Scientist: The target is a BLUF (blue-light sensor using FAD) protein from Alphaproteobacteria: MHRLVYFSNANLDLNLSAIEGMVEMSAERNRPRRISGALLYNGLNFLQILEGPRQALTPLYLQIRMDSRHSGVVKLVHERISMRSFPDWGMKLVCGAPEYVAVARETAPREGGLSAMVDGFFSVGQAAAFAEHR

The starting nanobody, numbered sequentially along its chain, is: QVQLVESGGGLVQAGGSLRLSCAASGYTSSIFIMGWFRQAPGKEREGVAAMFAGTGATLYADSVKGRFTISRDKGKNTVYLQMDSLKPEDTATYYCAALLISSSASNAVQWGQGTQVTVSS

Backbone model:
């Protein structure tokens, strides 16, 4: 079981409704491949956490790199994990208002970085960036 | 703008240690992740270690877990990569990167110039 985390710049033409639809389609496509995770969106950037078998994640990441809905894709890590943080979800959109977004933290095992990573992504300027992008 | 200056690379024998530094300056309040990447000749650049600016949470590539440690100074504008138990396969150019929450997509990632790490057998 593996986890892949990447950062990217969201296409500025996207609105929230388009992103919600994209995530729903991804969840349907990924579920039979045993891929789960979260797509975090702050109005300008994506941070996506993907969990699943290595042989499923590798080709998915190649497709993600070619997707015109974002650019500047940077793979932060690809790591082996013993347990999923998103076992029951296909793909979840986490879109930051400044309010605490706890869904991934509530259902995930306490891995050292995961809940802090979600908090970290939304702790820096996200309200201003989100408002500016809308 | 954010500027990044790396230092600390060099030549070391297998089993040895090095410490890389990356000093950030400029508009550092926009930094949401600082991290280390590496690129060996003929290979793609890969992530090594990363730290979230707000929480200090860390991520590591499997190939370096237990050997490398990312840290930062109390000013939070300098990150370090402590590299222990070095192997010849760790030979690469190491780059510091700052991932920015920015109003401009073209400025979302800032790279340092790179510092060479060579591990001899």
């Amino acid at each position: 079981m593996h986890r892949l985390v990447y950062f990217s710049n969201a296409n500025l033409d996207l609105n929230l409704s388009a992103i919600e639809g994209m995530v729903e389609m991804s969840a349907e496509r990924n579920r039979p491949r045993r891929i789960s995770g979260a797509l975090l969106y702050n109005g300008l950037n994506f941070l996506q956490i993907l969990e699943g078998p290595r042989q499923a994640l590798t080709p998915l990441y190649l497709q993600i790199r070619m997707d015109s809905r974002h650019s500047g894709v940077v793979k932060l890590v690809h790591e082996r994990i013993s347990m999923r943080s998103f076992p029951d979800w296909g793909m979840k959109l986490v879109c930051g208002a400044p309010e605490y977004v706890a869904v991934a933290r509530e259902t995930a095992p306490r891995e050292g970085g995961l809940s802090a990573m979600v908090d970290g992504f939304f702790s820096v300027g996200q309200a201003a960036a989100f408002a500016e992008h809308r | 703008q954010v500027q990044l200056v790396e230092s600390g690379g060099g030549l070391v024998q297998a089993g040895g240690s090095l410490r890389l530094s990356c000093a950030a300056s400029g508009y550092t309040s926009s930094i949401f992740i600082m991290g280390w990447f590496r690129q060996a000749p003929g290979k793609e650049r890969e992530g090594v270690a990363a730290m979230f600016a707000g929480t200090g949470a860390t991520l590591y590539a499997d190939s370096v877990k237990g050997r490398f440690t990312i840290s930062r100074d109390k000013g939070k504008n300098t990150v370090y990569l402590q590299m222990d138990s070095l192997k010849p396969e760790d030979t690469a150019t190491y780059y510091c990167a700052a991932l920015l929450i920015s109003s401009s997509a073209s400025n979302a990632v800032q790279w340092g110039q790179g510092t060479q790490v060579t591990v001899s057998s």

Where does it sit?

Colleague: On the target's sheet around Phe7, Leu47 and Val77, and the helix around Met117 and Phe121. CDR1 and CDR3 meet Phe7, CDR2 meets the helix, and the framework forms salt bridges. All structures and effects here are computed, not measured.

Scientist: What does L59S+L100K do?

Colleague: Predicted binding is greatly reduced. Leu59 in CDR2 rests on target Val77 and Met117, while Leu100 in CDR3 only grazes the target. Losing nonpolar cover may matter, but the variant has no reliable pose to inspect.

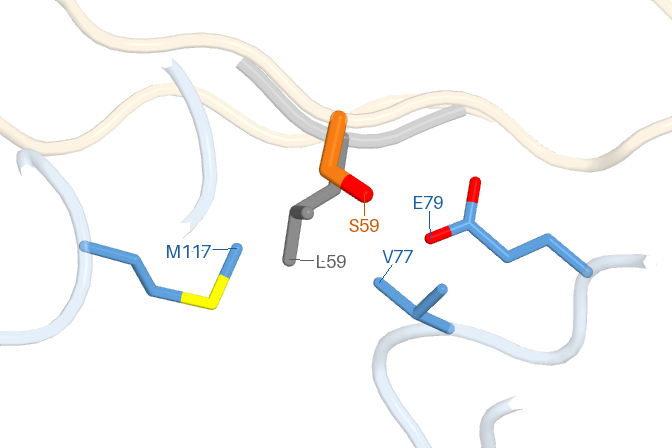
L59S near target Val77 and Met117, with the old side chain gray, the new one orange and the target blue. Dashes in these pictures mark polar contacts in a single prediction; the discussion ignores those that don't recur across predictions.

Scientist: And G54R+I101F?

Colleague: Predicted affinity is higher, so both are kept. Arg54 in CDR2 settles against target Ser123. In CDR3, Phe101 trades isoleucine's contact with target Val124 for a broader patch including Asn42, Leu44 and Gly125. Both probably bury more surface.

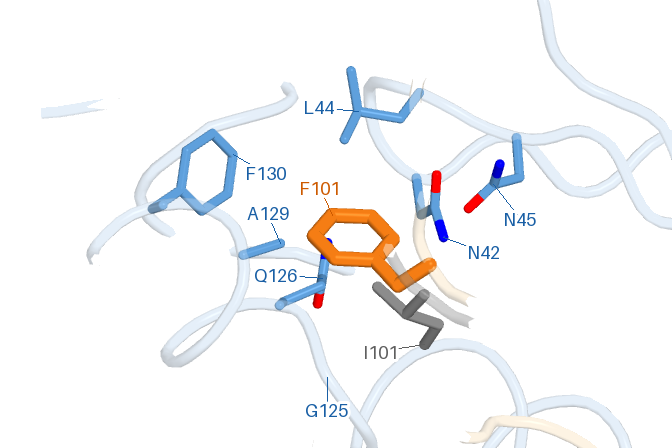
I101F beside target Asn42, Leu44 and Gly125.

Scientist: What about F101Y+S103D?

Colleague: Predicted binding is essentially unchanged, and neither is kept. Tyrosine retains target Asn42, Leu44 and Gly125 but loses Gln126 and Ala129, while Asp103 adds Leu44. Either aromatic ring seems acceptable.

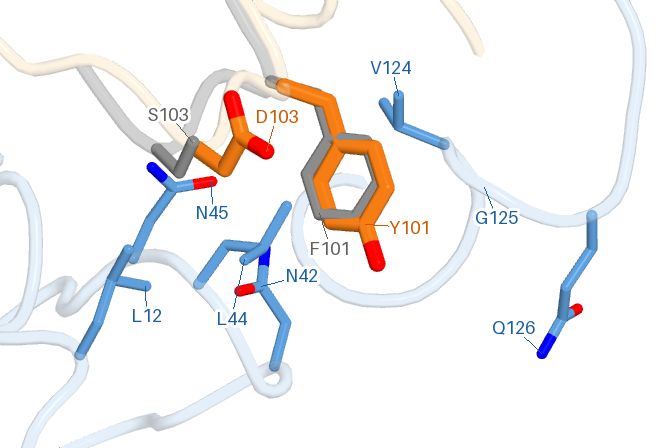
F101Y+S103D with target Leu12, Asn42 and Leu44.

Scientist: How does F32L+L99M fare?

Colleague: Predicted binding is greatly improved, making this the best design so far. Leu32 in CDR1 keeps phenylalanine's contacts with target Phe7, Phe121 and Val124. Met99 in CDR3 reaches target Leu76 as well as Phe7, and binder Ala108 meets target Asn9. The pair may fit this hydrophobic surface more snugly.

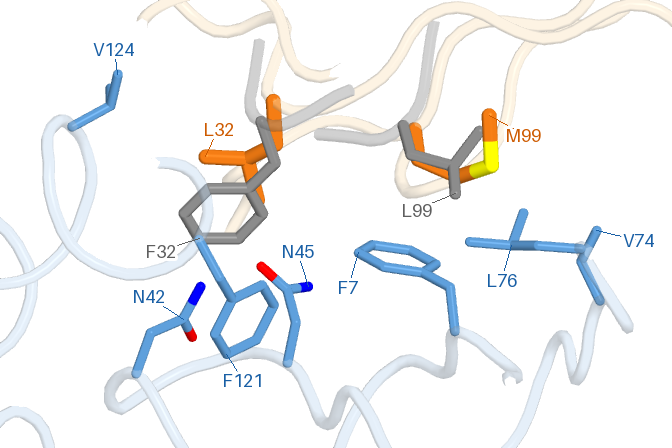
F32L+L99M among target Phe7, Leu76 and Phe121.

Scientist: Next, F52E+T55H+A105N+A108I?

Colleague: The predicted effect is negative. In CDR2, Glu52 loses target Leu47 and places a charge against Met117, a plausible cost. His55 swaps a hydrogen bond to the target's Ala116 backbone for one to Asp119. In CDR3, Asn105 bonds to target Asn9 and Ile108 adds packing, without rescuing the set.

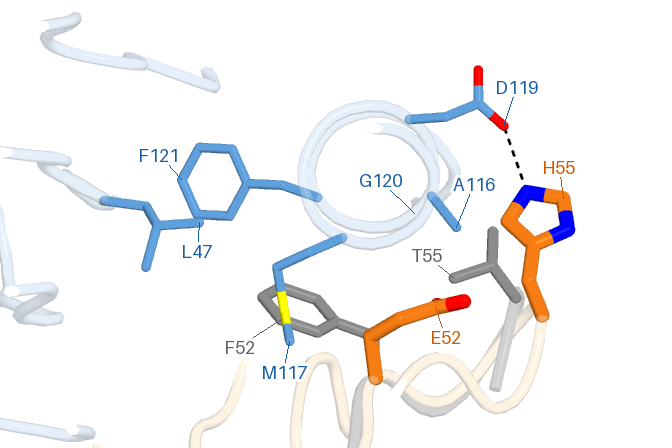
T55H and F52E near target Ala116, Met117 and Asp119.

Scientist: And F52A+A57G+T58Y+S103R?

Colleague: It is predicted to strengthen binding, and all four carry forward. Ala52 keeps only target Met117, Gly57 withdraws to light contact, and Arg103 stays on target Leu44. Position 58 joins the interface, with tyrosine forming a backbone hydrogen bond to target Gly112. Binder Ile33, Ala50 and Leu59 gain target Met117, Leu76 and Leu114, respectively. Smaller side chains may let CDR2 settle closer.

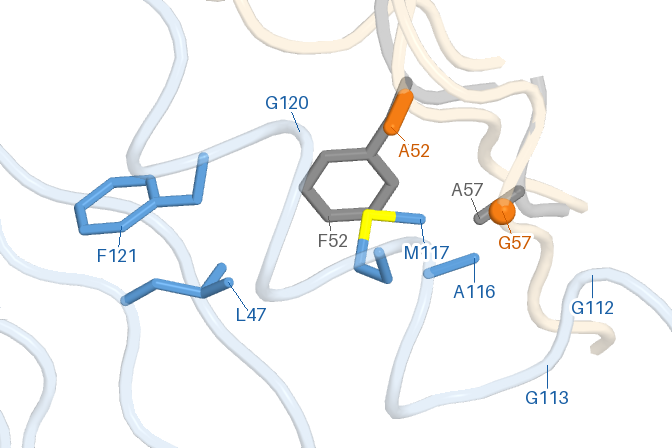
F52A and A57G beside target Gly112, Ala116 and Met117.

Scientist: What happens with R54K+G57D+M99Y+F101V?

Colleague: Predicted affinity is much lower. The substitutions disturb Arg54 on target Ser123, Gly57 by Ala116, Met99 on Phe7 and Phe101 on Leu44. No dependable pose emerges, so the cause stays open.

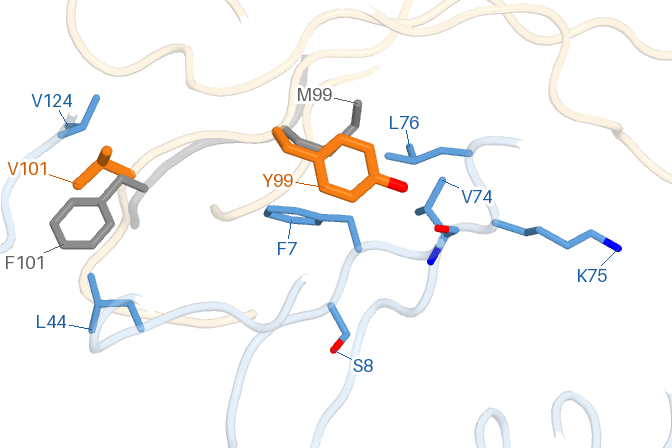
F101V and M99Y laid onto the earlier design's pose, near target Phe7, Leu44 and Leu76.

Scientist: What about S29T+L59H?

Colleague: Predicted binding is sharply reduced. Position 29 in CDR1 only brushes target Val124 either way. His59 keeps target Val77 but loses Val5, Leu114 and Met117, suggesting that a polar ring suits this hydrophobic pocket poorly.

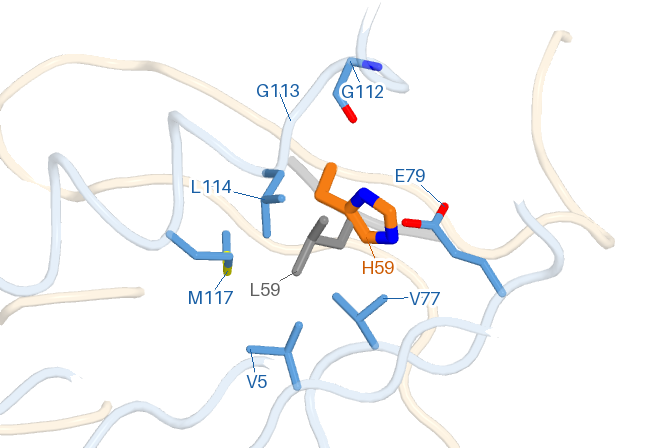
L59H among target Val5, Val77, Leu114 and Met117.

Scientist: And L32S+G57N?

Colleague: The predicted effect is strongly negative. Small, polar Ser32 loses target Phe7 and Phe121. Asn57 presses on target Ala116, perhaps displacing CDR2, since binder Ala50 and Arg54 lose contacts.

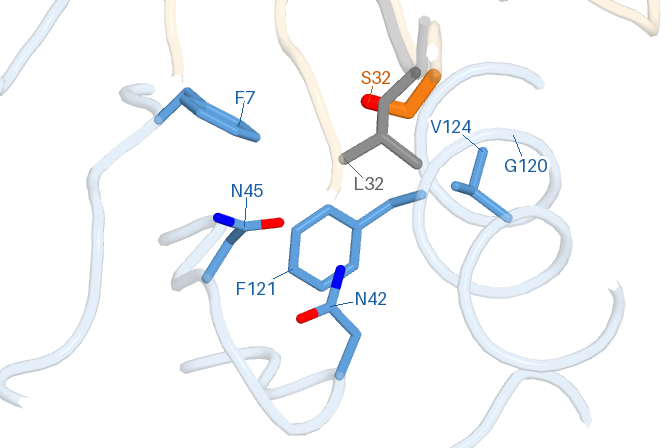
L32S beside target Phe7, Phe121 and Val124.

Scientist: How about L59T+L100P?

Colleague: Predicted affinity is far lower. Of leucine's partners, the shorter Thr59 keeps only target Val77. Pro100 loses the backbone hydrogen bond to target Asn45; proline has no amide hydrogen and restricts the loop. Either could contribute.

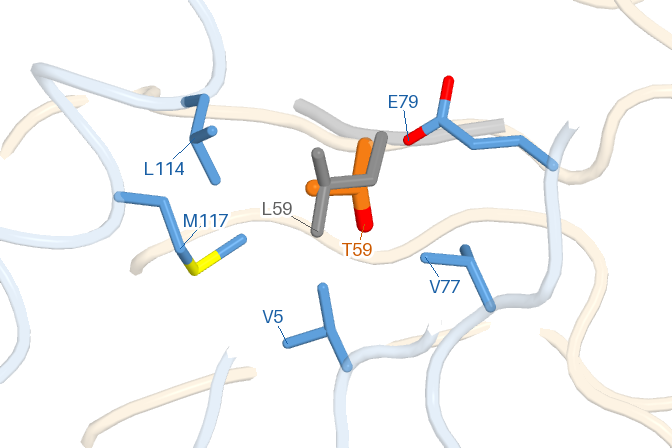
L59T near target Val5, Val77 and Leu114.

Scientist: What does G57R+L59I give?

Colleague: It is predicted to weaken binding greatly. Arg57 gains a hydrogen bond to target Ser115 and a salt bridge to Asp119, but Ile59 loses target Val5 and Leu114, and binder Ile33 and Ala50 leave target Leu76. The polar gains apparently cannot repay the lost packing.

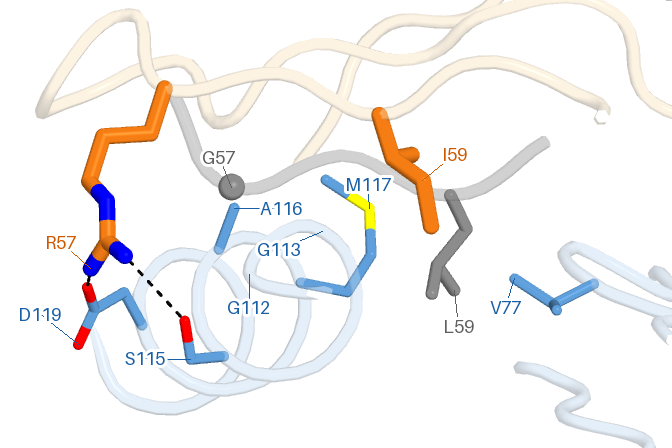
L59I and G57R with target Val77, Ser115 and Asp119.

Scientist: Next, L32F+G56R?

Colleague: Predicted binding is reduced. Phe32 keeps leucine's partners and adds target Asn45, while Arg56 in CDR2 hardly reaches the target. Binder Leu100 loses its bond to Asn45, and Leu59 loses target Leu114. The ring may crowd its neighbours, though arginine could also be responsible.

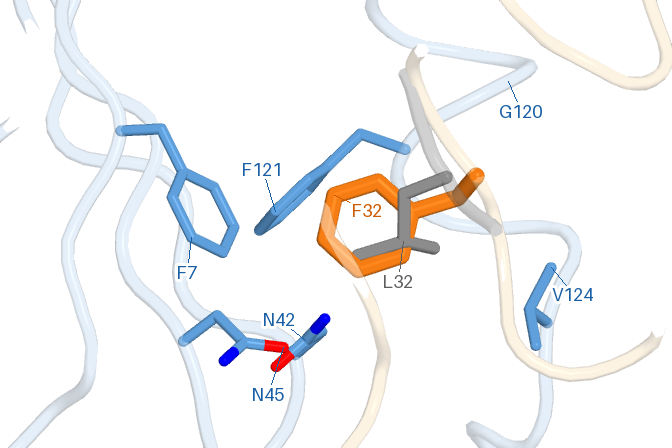
L32F beside target Phe7, Asn45 and Phe121.

Scientist: And L32G+A50V?

Colleague: Predicted affinity is lower. Gly32 makes no lasting contact, while Val50 stays on target Leu76. Binder Phe101 picks up target Phe7 and Phe121, perhaps partly filling the gap leucine leaves.

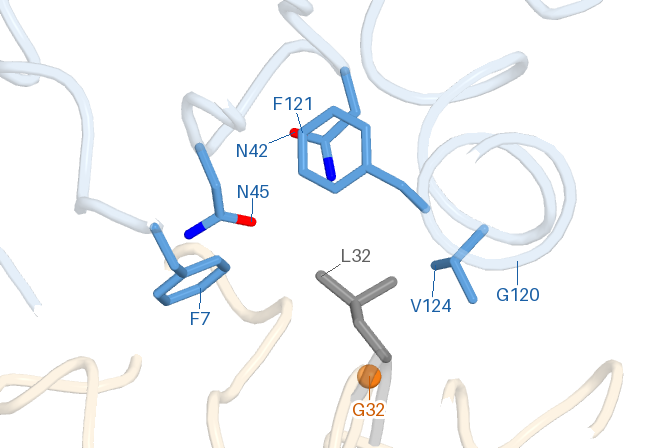
L32G near target Phe7, Phe121 and Val124.

Scientist: What about T55F+L59G?

Colleague: Predicted binding is greatly reduced. Phe55 still lies on target Asp119 and Gly120 but, lacking a hydroxyl, loses the bond to Ala116. Gly59 vacates the hydrophobic pocket. CDR2 probably loses anchoring at both places.

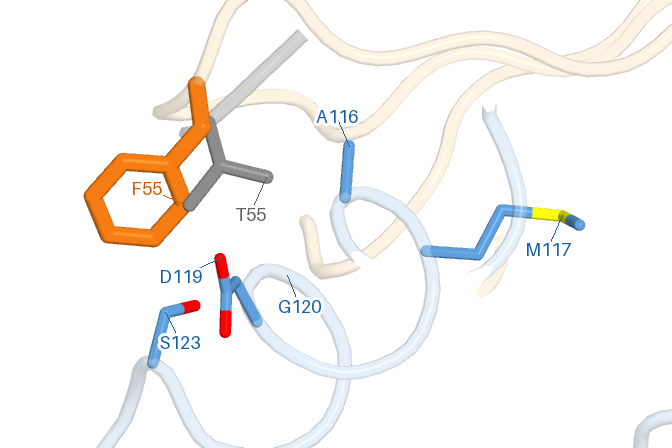
T55F against target Ala116, Asp119 and Gly120.

Scientist: How does S30Y+G57M fare?

Colleague: The predicted effect is large and negative. Tyr30 in CDR1 only skims the target. Met57 contacts target Gly113 and Ala116, while binder Tyr58 loses its bond to Gly112. Bulk at 57 may hold the loop away.

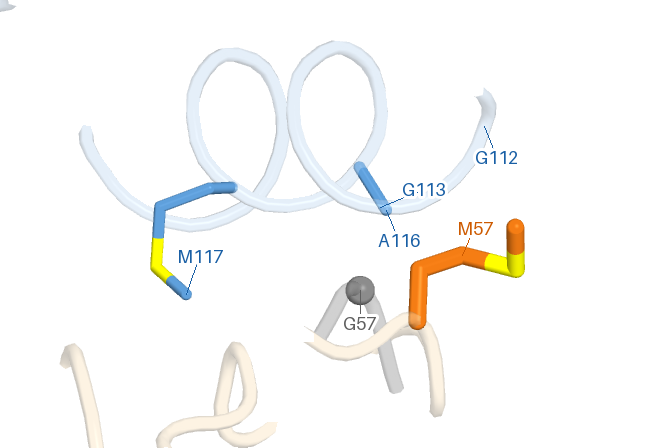
G57M beside target Gly112, Gly113 and Ala116.

Scientist: And S30D+A50P+L100H+F101P?

Colleague: It is predicted to weaken binding. Asp30 remains peripheral, and Pro50 adds target Met117. His100 loses the bond to target Asn45, and Pro101 keeps only Val124, so a looser CDR3 is a plausible cause.

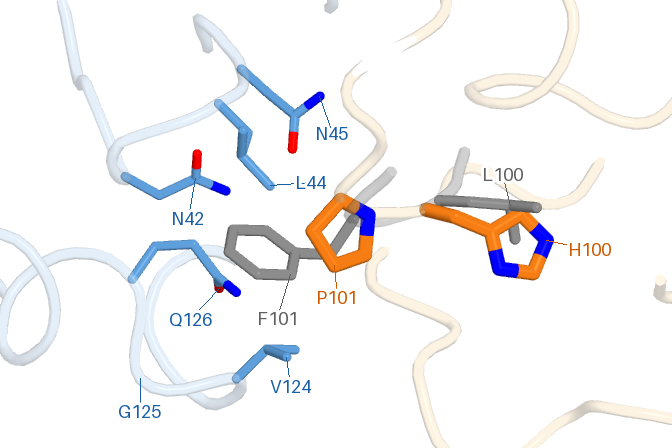
F101P and L100H near target Leu44, Asn45 and Val124.

Scientist: What happens with I33L+G56S+G57R+Y58I?

Colleague: Predicted affinity is much lower. Leu33 in CDR1 keeps target Met117 but loses Leu47 and Leu76. Ser56 and Arg57 make little or no contact, and Ile58 loses the bond to target Gly112. Replacing both glycines may reshape CDR2.

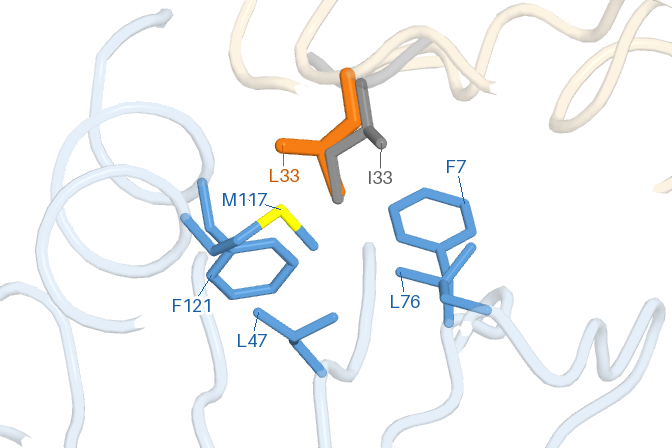
I33L among target Leu47, Leu76 and Met117.

Scientist: What about S29D+G57L+Y58S+F101L?

Colleague: Predicted binding is heavily reduced. Asp29 remains peripheral. Leu57 leans on target Gly113 and Ala116, Ser58 loses the Gly112 bond, and Leu101 loses target Asn42 and Val124. Both loops seem less well seated.

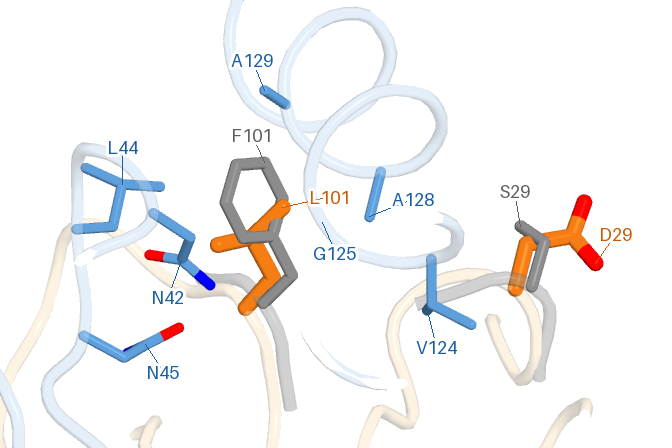
F101L and S29D with target Asn42, Leu44 and Val124.

Scientist: Which design is best overall?

Colleague: The one carrying F32L+F52A+G54R+A57G+T58Y+L99M+I101F+S103R. Its predicted affinity is much higher than the start's, and its interface is modelled with confidence: QVQLVESGGGLVQAGGSLRLSCAASGYTSSILIMGWFRQAPGKEREGVAAMAARTGGYLYADSVKGRFTISRDKGKNTVYLQMDSLKPEDTATYYCAAMLFSRSASNAVQWGQGTQVTVSS

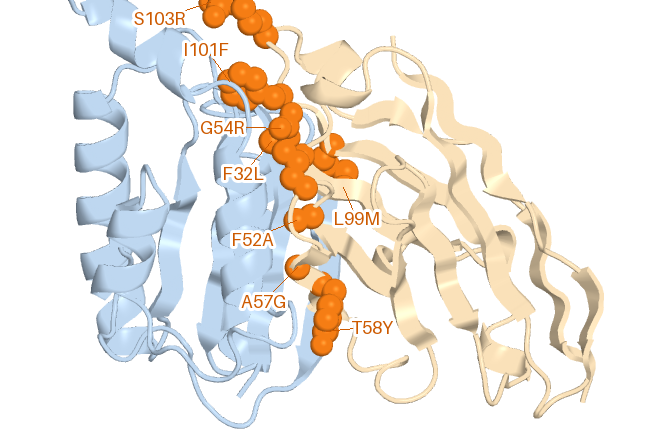
The final complex, with the target pale blue, the binder pale orange and side chains that differ from the start as orange spheres.

Scientist: So what does this target want?

Colleague: The predictions favor well-fitted hydrophobic side chains, though substitutions always came in groups, so individual roles are inferred. Binder Leu32, Ile33 and Met99 cover the surface formed by target Phe7, Leu47, Leu76 and Phe121. Leu59 fills the pocket between target Val5, Val77, Leu114 and Met117, and an aromatic ring at 101 lies against target Asn42 and Leu44.

They also favor a close-lying CDR2, with small Ala52 and Gly57, and Arg54 on target Ser123. Hydrogen bonds from binder Thr55, Tyr58 and Leu100 reach target Ala116, Gly112 and Asn45, while framework Asp62 and Lys65 pair with target Arg80 and Glu79.

They argue against replacing Leu59, even with isoleucine, adding bulk at 57, putting a charge at 52, or shrinking Leu32 or the ring at 101. New polar contacts are not predicted to make up for lost hydrophobic packing.